The target is ribosomal protein S18 acetylase RimI from Bacillota.

Target sequence: MKIRDIKPQDREVVWDMVNNFYTGTGACLHPLERENFEKTFEECLKEEKTYARMLVIEGEDGLCGYCILAFTWSNEAGGMVVWVEELYFTAQARGKGYGKKVFQWLEKEYSGAKRFRLEATAENQGAIKLYQRLGYEELDYYQMIKE

Starting minibinder: MRDRRRQRRLRRLRRELDRLSALDYAFAIILLGMPPEDGDYDPQTREALRYVRQVFASGDPARIERVLREVRRRRRIVRRQIRELEQ

Structure prediction before any mutation:
Amino acid sequence: MKIRDIKPQDREVVWDMVNNFYTGTGACLHPLERENFEKTFEECLKEEKTYARMLVIEGEDGLCGYCILAFTWSNEAGGMVVWVEELYFTAQARGKGYGKKVFQWLEKEYSGAKRFRLEATAENQGAIKLYQRLGYEELDYYQMIKE
Amino acid sequence: MRDRRRQRRLRRLRRELDRLSALDYAFAIILLGMPPEDGDYDPQTREALRYVRQVFASGDPARIERVLREVRRRRRIVRRQIRELEQ
Repeated sequence: MKIRDIKPQDREVVWDMVNNFYTGTGACLHPLERENFEKTFEECLKEEKTYARMLVIEGEDGLCGYCILAFTWSNEAGGMVVWVEELYFTAQARGKGYGKKVFQWLEKEYSGAKRFRLEATAENQGAIKLYQRLGYEELDYYQMIKE
Repeated sequence: MRDRRRQRRLRRLRRELDRLSALDYAFAIILLGMPPEDGDYDPQTREALRYVRQVFASGDPARIERVLREVRRRRRIVRRQIRELEQ
């Protein structure tokens, strides 16, 4: 198993995985617009990873997952915060321990980060329990948006 | 007596909630690519993993989503029933 940044030729395979994440796992309420994916993919093709980073997971038979990271700075944490925005594995990758290896890789790759963050809906209690087992804790702030 | 019947119903509902929660957790383990044979899982989670692995082995994404959605739906109902009995 190998973790690497996206390449232009990955576009359609990554789109298929992202679409499956948004429609097939129950993680999201609505399909992702192709236009939004294109903007994110192009941003993550840049050499400089200022806002986001898109990674692919390569197994024995090709691409078998993807991960999208986002970056912020937190005065409270005292430095860089790495957000695990999306993490997805195809059916052939499941049960091989790849998720644990991805989280371990992230901790090594971003050893200078002061905080790792992620989100889960309250209904996704199974994932919340899994993240707690990985050492994640609840951050007790009410989240709000405006668009 | 009403208190004894209420407590028996609560125990039954809590056991059902535990089973449903273990199933939801088993789905998360597999979907997020964690090793399902890890020895650290408690017995109820291991049992749930055996069932959920069969659901994934079907190779049918629609069945996987439907089963997970039903587990979560049923879990919400059971939690509400417990809250109603506890006041």

All structures here, and the effects of each change on binding, are computational predictions rather than measurements.

In the L32F variant, the predicted bond with the target is weaker than in the starting design. Binder Leu32, at the end of the first helix, rests against target Leu130 and Tyr131. With Phe there, the binder has no reliable placement, so contacts cannot explain the loss.

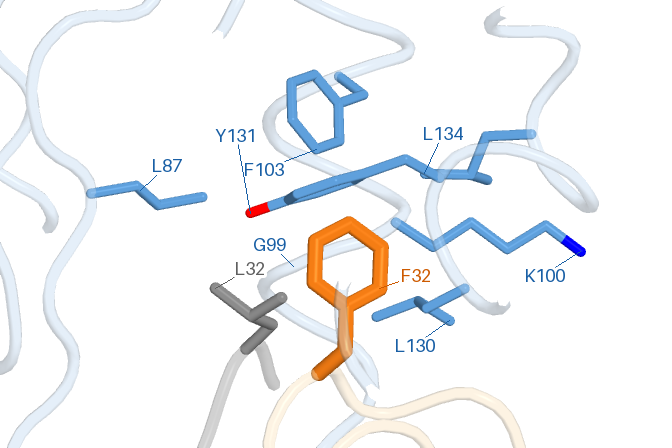
L32F near target Leu87, Phe103, Leu130 and Tyr131, with the old side chain gray, the new one orange and target residues blue. Throughout, dashed lines are the polar contacts of just the one model drawn; the text goes by what most predictions agree on, which may be fewer bonds.

The next design carries A28N and L32Y, and modelled binding is greatly diminished. Binder Ala28 lies against target Gly126 and Ala127, where a larger, polar Asn may lack room, while Tyr32 would bring a hydroxyl toward nonpolar surface. The new pose is too uncertain to check either idea.

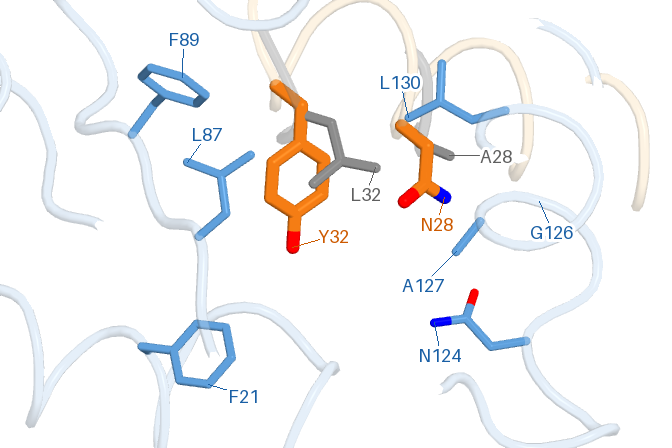
L32Y and A28N near target Leu87, Phe89, Gly126, Ala127 and Leu130.

Introduced into the binder, L32Q compromises the predicted affinity. Again no dependable pose emerges. An amide is plausibly a poor substitute for leucine against target Leu130 and Tyr131, since burying it costs hydrogen bonds to water.

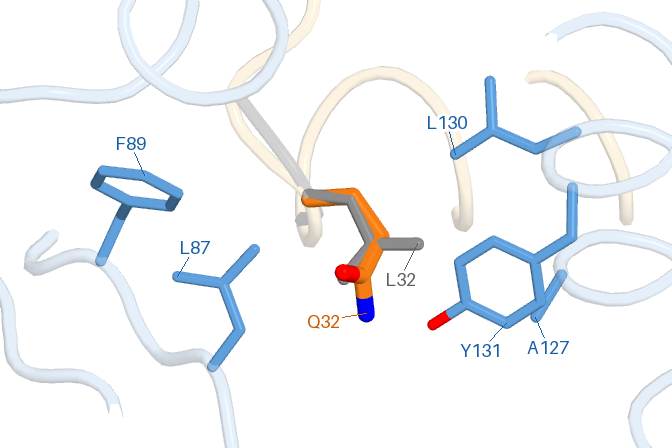
L32Q near target Leu87, Phe89, Leu130 and Tyr131.

After P35D, the binder is expected to hold the target much more tightly than the starting design does. Binder Pro35, in the loop after the first helix, sits against target Gly97; Asp35 only grazes Gly95, Lys96 and Gly97, and binder Ile29 eases away from target Leu130. These contacts do not explain the gain, though a negative charge near target Lys96 and Lys100, or a freer backbone, may help. This design becomes the incumbent.

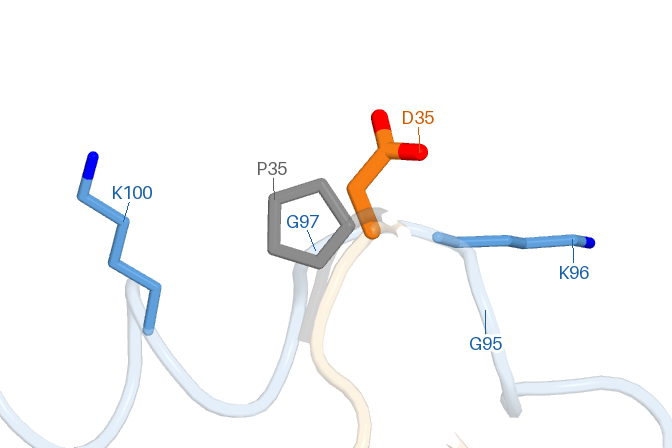
P35D beside target Gly95, Lys96, Gly97 and Lys100.

Together, L32F and P36D greatly weaken predicted binding. Binder Phe32 keeps target Leu130 and Tyr131 and adds Ala127, but in the loop, Asp36 trades proline's contact with target Gly95 for a faint one with Gly97. Binder Gly33 loses its backbone hydrogen bond to target Gly97, and binder Arg72 loses contact with target Glu123. A disturbed loop may outweigh the ring's added contact.

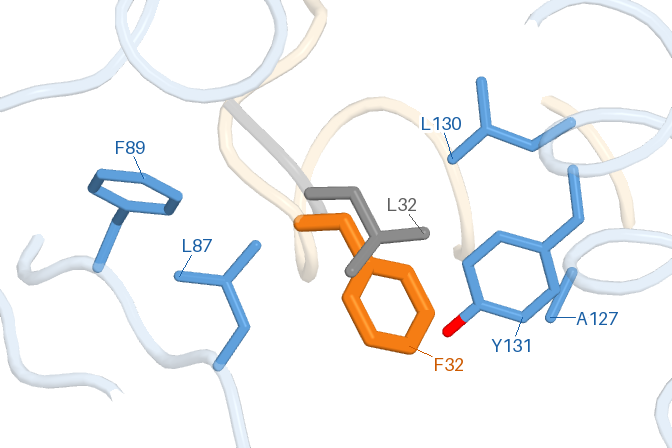
L32F near target Leu87, Phe89, Ala127, Leu130 and Tyr131.

The computed effect of I29M with R72D is strongly unfavorable. At binder position 29, Met skims target Leu130 just as Ile does. In the third helix, binder Arg72 lies along target Glu123 and hydrogen-bonds to Asn124, whereas Asp72 finds no lasting partner, and the salt bridge from binder Arg76 to target Glu123 also goes. Charge repulsion is a likely cause, although the changes are not separated.

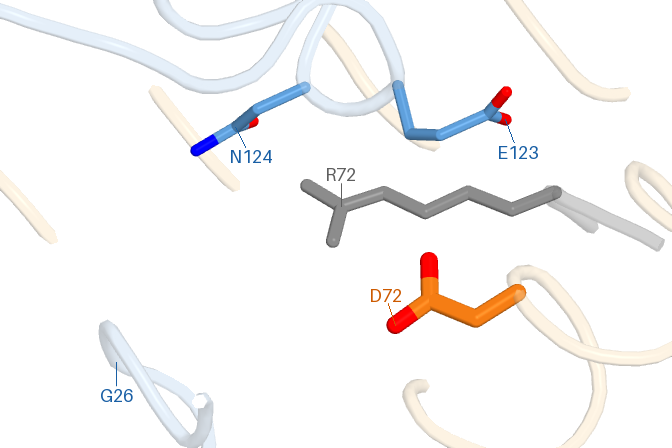
R72D near target Gly26, Glu123 and Asn124.

With L31S and L32V, the modelled bond is far weaker than in the incumbent. Binder Leu31 only brushes target Thr25, Phe89 and Arg94, and Ser no longer reaches Thr25. Binder Val32 keeps target Leu130 and gains a backbone hydrogen bond to Gly99 but gives up Tyr131, while binder Tyr25 loses its hydrogen bond to target Arg133. The smaller side chains probably leave this surface underfilled.

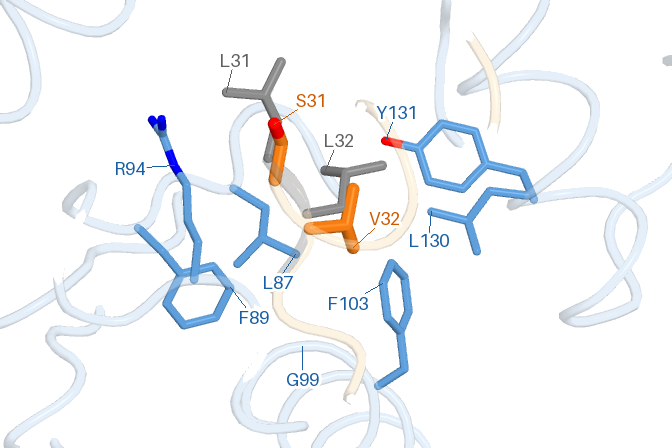
L32V and L31S near target Leu87, Phe89, Arg94, Gly99, Leu130 and Tyr131.

For the design with Y25S and L31D, predicted binding is sharply diminished, and no trustworthy pose remains. In the incumbent, binder Tyr25 stretches from the first helix across target Gly126, Lys129 and Leu130 and hydrogen-bonds to Arg133. Ser is too short to span that helix face, and Asp31 would put a charge near target Phe89. Either could be responsible.

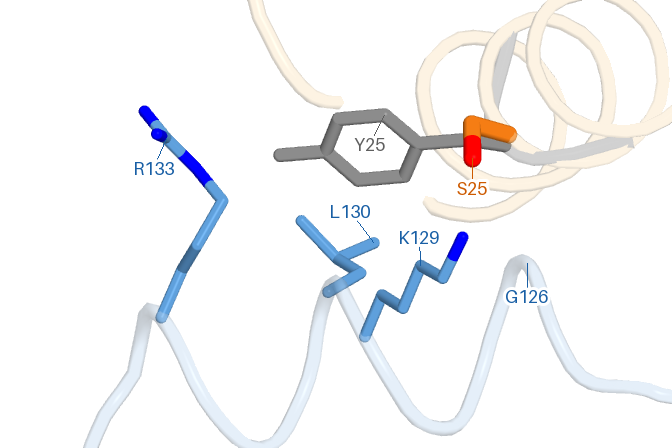
Y25S beside target Gly126, Lys129, Leu130 and Arg133.

Introducing D35S and F56Y severely compromises the expected affinity. Binder Ser35 grazes target Gly95, Lys96 and Gly97 as Asp does, and Tyr56, in the binder's second helix, leans on target Arg94 as Phe does. The contacts offer no explanation, though losing the negative charge near the target's lysines may matter.

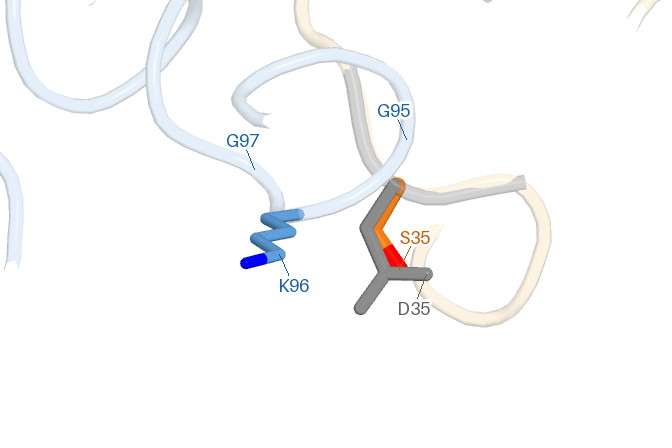
D35S beside target Gly95, Lys96 and Gly97.

After L31M and Y41L, the binder is predicted to hold on more loosely than the incumbent. Binder Met31 makes firmer contact with target Thr25, but in the loop, Leu41 hardly reaches target Arg133, which Tyr41 lies against. An aromatic ring is a good partner for arginine, so its loss may outweigh any gain at position 31.

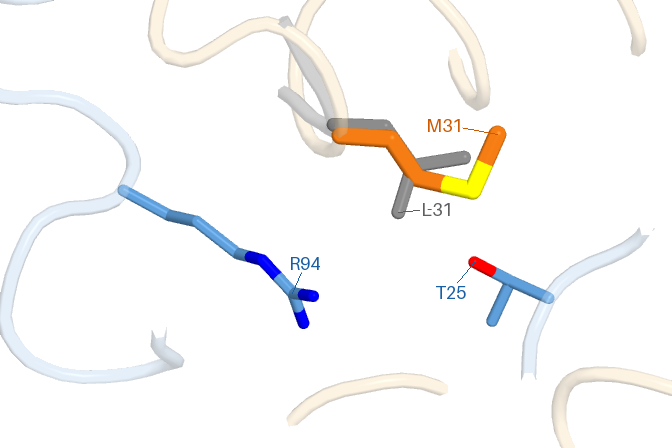
L31M near target Thr25 and Arg94.

Combined, L32F and G39P strengthen modelled binding. Binder Phe32 retains target Leu130 and Tyr131, adds Leu87 and Ala127, and forms a backbone hydrogen bond with Gly99, while binder Ala28 lets go of target Ala127. Binder position 39 has no persistent target contact as Gly or Pro. Since L32F features in earlier losses, its value seems to depend on context, perhaps on proline stiffening the loop. Both changes pass into the new incumbent.

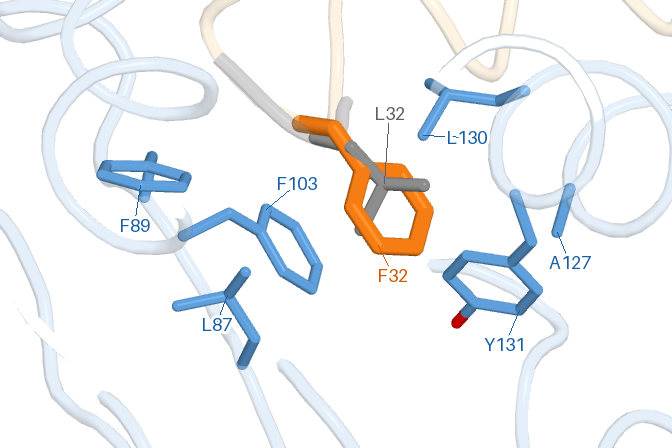
L32F near target Leu87, Phe89, Phe103, Ala127, Leu130 and Tyr131.

The predicted effect of D24E with M34D is strongly unfavorable. In the first helix, binder Asp24 hydrogen-bonds to the backbone of target Gln125 and Gly126, a classic acid cap on the start of a helix; the longer Glu makes only glancing contact. In the loop, binder Met34 covers target Gly99, Lys100, Phe103, Leu130 and Leu134, whereas Asp34 offers just a backbone hydrogen bond to Gly95. Binder Phe32 slides from target Ala127 and Tyr131 toward the vacated patch. Both changes plausibly contribute.

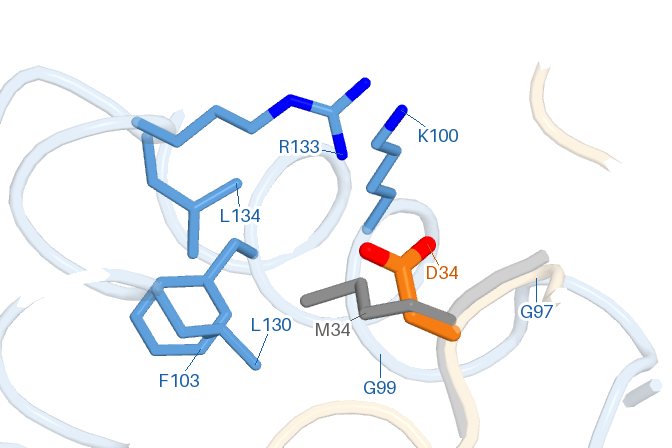
M34D near target Gly99, Lys100, Phe103, Leu130 and Leu134.

In the E65Q variant, the computed bond is about as strong as in the incumbent. Binder Glu65, in the third helix, just reaches target Thr23 and Gly24, and Gln hydrogen-bonds to the Gly24 backbone. At the rim of the interface, such a bond may merely replace one to water. The change is not kept.

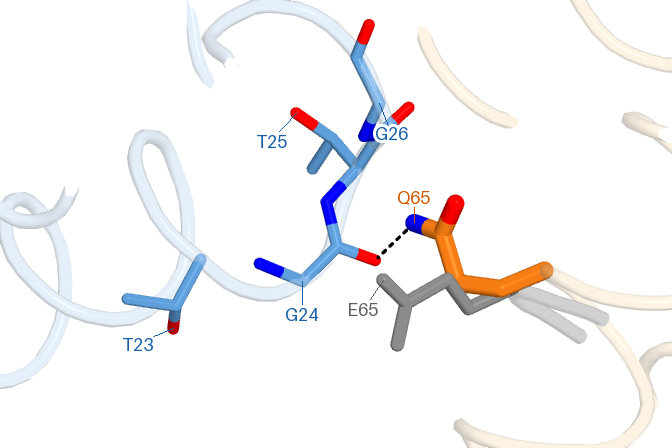
E65Q beside target Thr23, Gly24, Thr25 and Gly26.

The next design carries L31F and P36D, and predicted binding is enhanced. Binder Phe31 settles against target Thr25, which Leu only brushes, while Asp36 has less contact with target Gly95 than Pro. Binder Asp24 loses its capping hydrogen bonds, and binder Gly33 its bond to target Gly99. The ring's contact or added negative charge near target Lys96 may compensate, but neither change is isolated, and P36D also appears in an earlier large loss. This design becomes the incumbent.

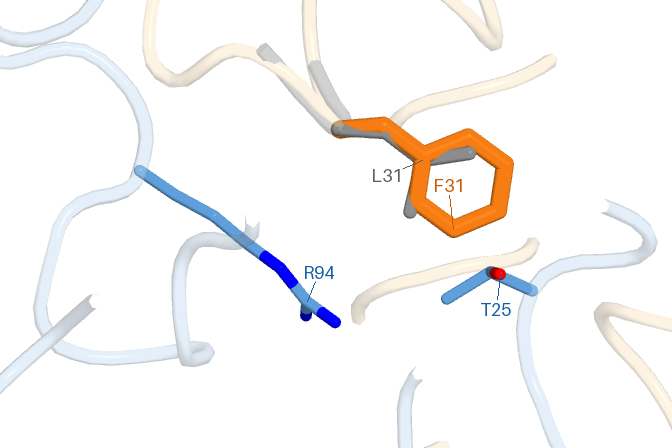
L31F near target Thr25 and Arg94.

Introduced together, D35E and F56I badly compromise the modelled affinity, and the binder shifts on the target. Binder Glu35 loses the light contact of Asp with target Gly95 and Gly97, and Ile56 loses the contact of Phe with target Arg94. Binder Ile30 also leaves target Arg94, and binder Tyr25 leaves target Leu130. The ring at 56 may help fix the pose; if Glu shares the blame, negative charge alone is not enough at 35.

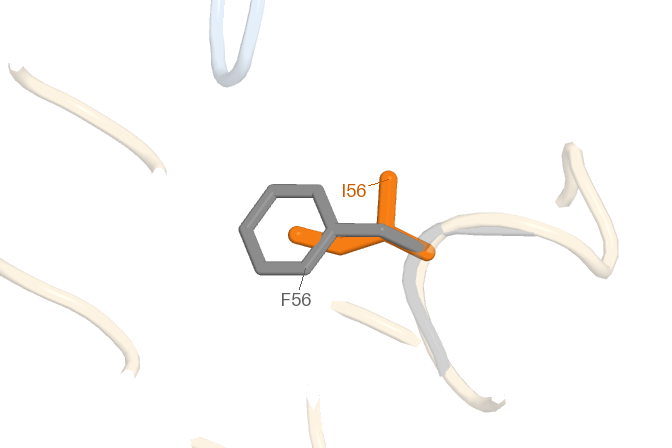
F56I, with the old binder laid onto the new pose and no target residue close enough to draw.

After I29T, the binder is expected to hold on far more loosely than the incumbent. Binder Ile29 only skims target Leu130, and Thr skims Leu130 and Arg133, yet the pose moves, pulling binder Tyr25 off target Leu130 and binder Ile30 off target Arg94. Ile29 may support the binder's own structure, a role that a polar residue less suited to helices would fill poorly.

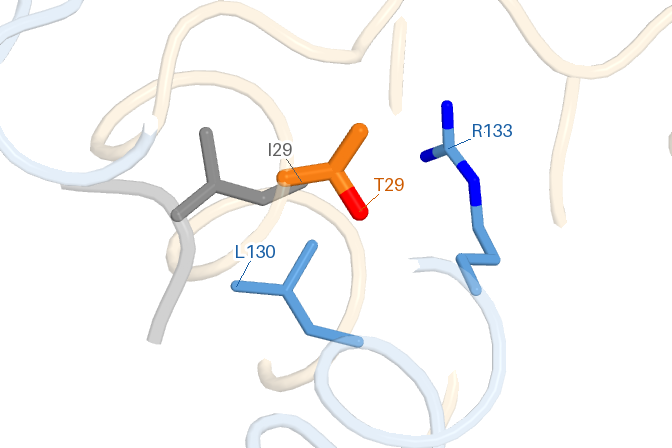
I29T near target Leu130 and Arg133.

R72E greatly weakens predicted binding. Binder Arg72 contacts target Glu123 and hydrogen-bonds to Asn124; Glu holds neither, and binder Tyr25 slips off target Gly126. This single change echoes the design containing R72D, suggesting that an acid here faces repulsion from target Glu123.

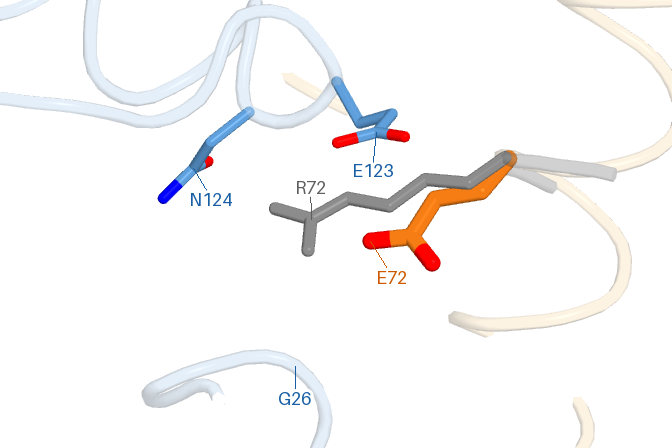
R72E near target Gly26, Glu123 and Asn124.

The computed effect of M34D alone is strongly unfavorable. Binder Met34 rests on target Gly99, Lys100 and Leu130. Asp forms a salt bridge with Lys100 but abandons the others, and binder Phe32 moves from target Tyr131 toward Gly99 and Leu134. The salt bridge apparently cannot repay the lost hydrophobic contact.

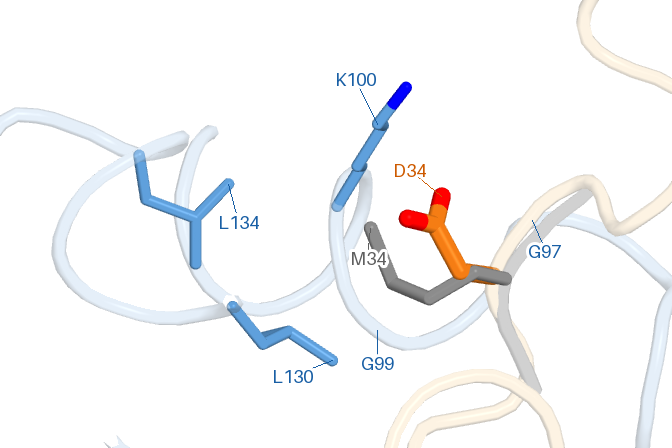
M34D near target Gly97, Gly99, Lys100, Leu130 and Leu134.

The best design overall carries L31F, L32F, P35D, P36D and G39P. It has a confidently modelled interface and is predicted to bind far better than the starting design.

Final sequence: MRDRRRQRRLRRLRRELDRLSALDYAFAIIFFGMDDEDPDYDPQTREALRYVRQVFASGDPARIERVLREVRRRRRIVRRQIRELEQ

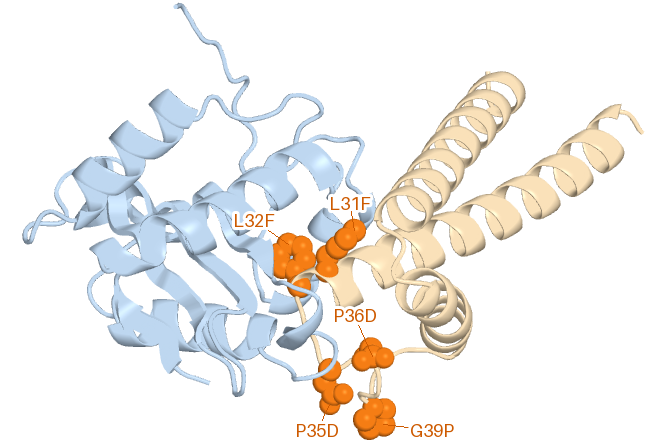
The whole final complex, with the target pale blue, the binder pale orange and side chains that differ from the start as orange spheres.

The predictions favor hydrophobic side chains at binder positions 32 and 34, covering target Leu87, Phe103, Leu130 and Tyr131. Met suits 34, while Phe at 32 is favored only alongside Asp35 and Pro39. Binder Gly33 adds backbone hydrogen bonds to target Gly97 and Tyr98. Asp at 35 gives the clearest single gain, and Phe31 and Asp36 are supported only as a pair. Around this core, the favored design keeps Tyr25 along the target's Gly126–Arg133 helix, small Ala28 against target Gly126, Ile30 and Phe56 against target Arg94, and Arg72 and Arg76 facing target Glu123.

The predictions disfavor an acid at binder position 34 or 72, Gln at 32 and Thr at 29, even though 29 hardly meets the target. Less certainly, because the changes come in pairs, they argue against shrinking 31 and 32, lengthening 24 or 28, replacing Asp35, and removing the rings at 25, 41 and 56.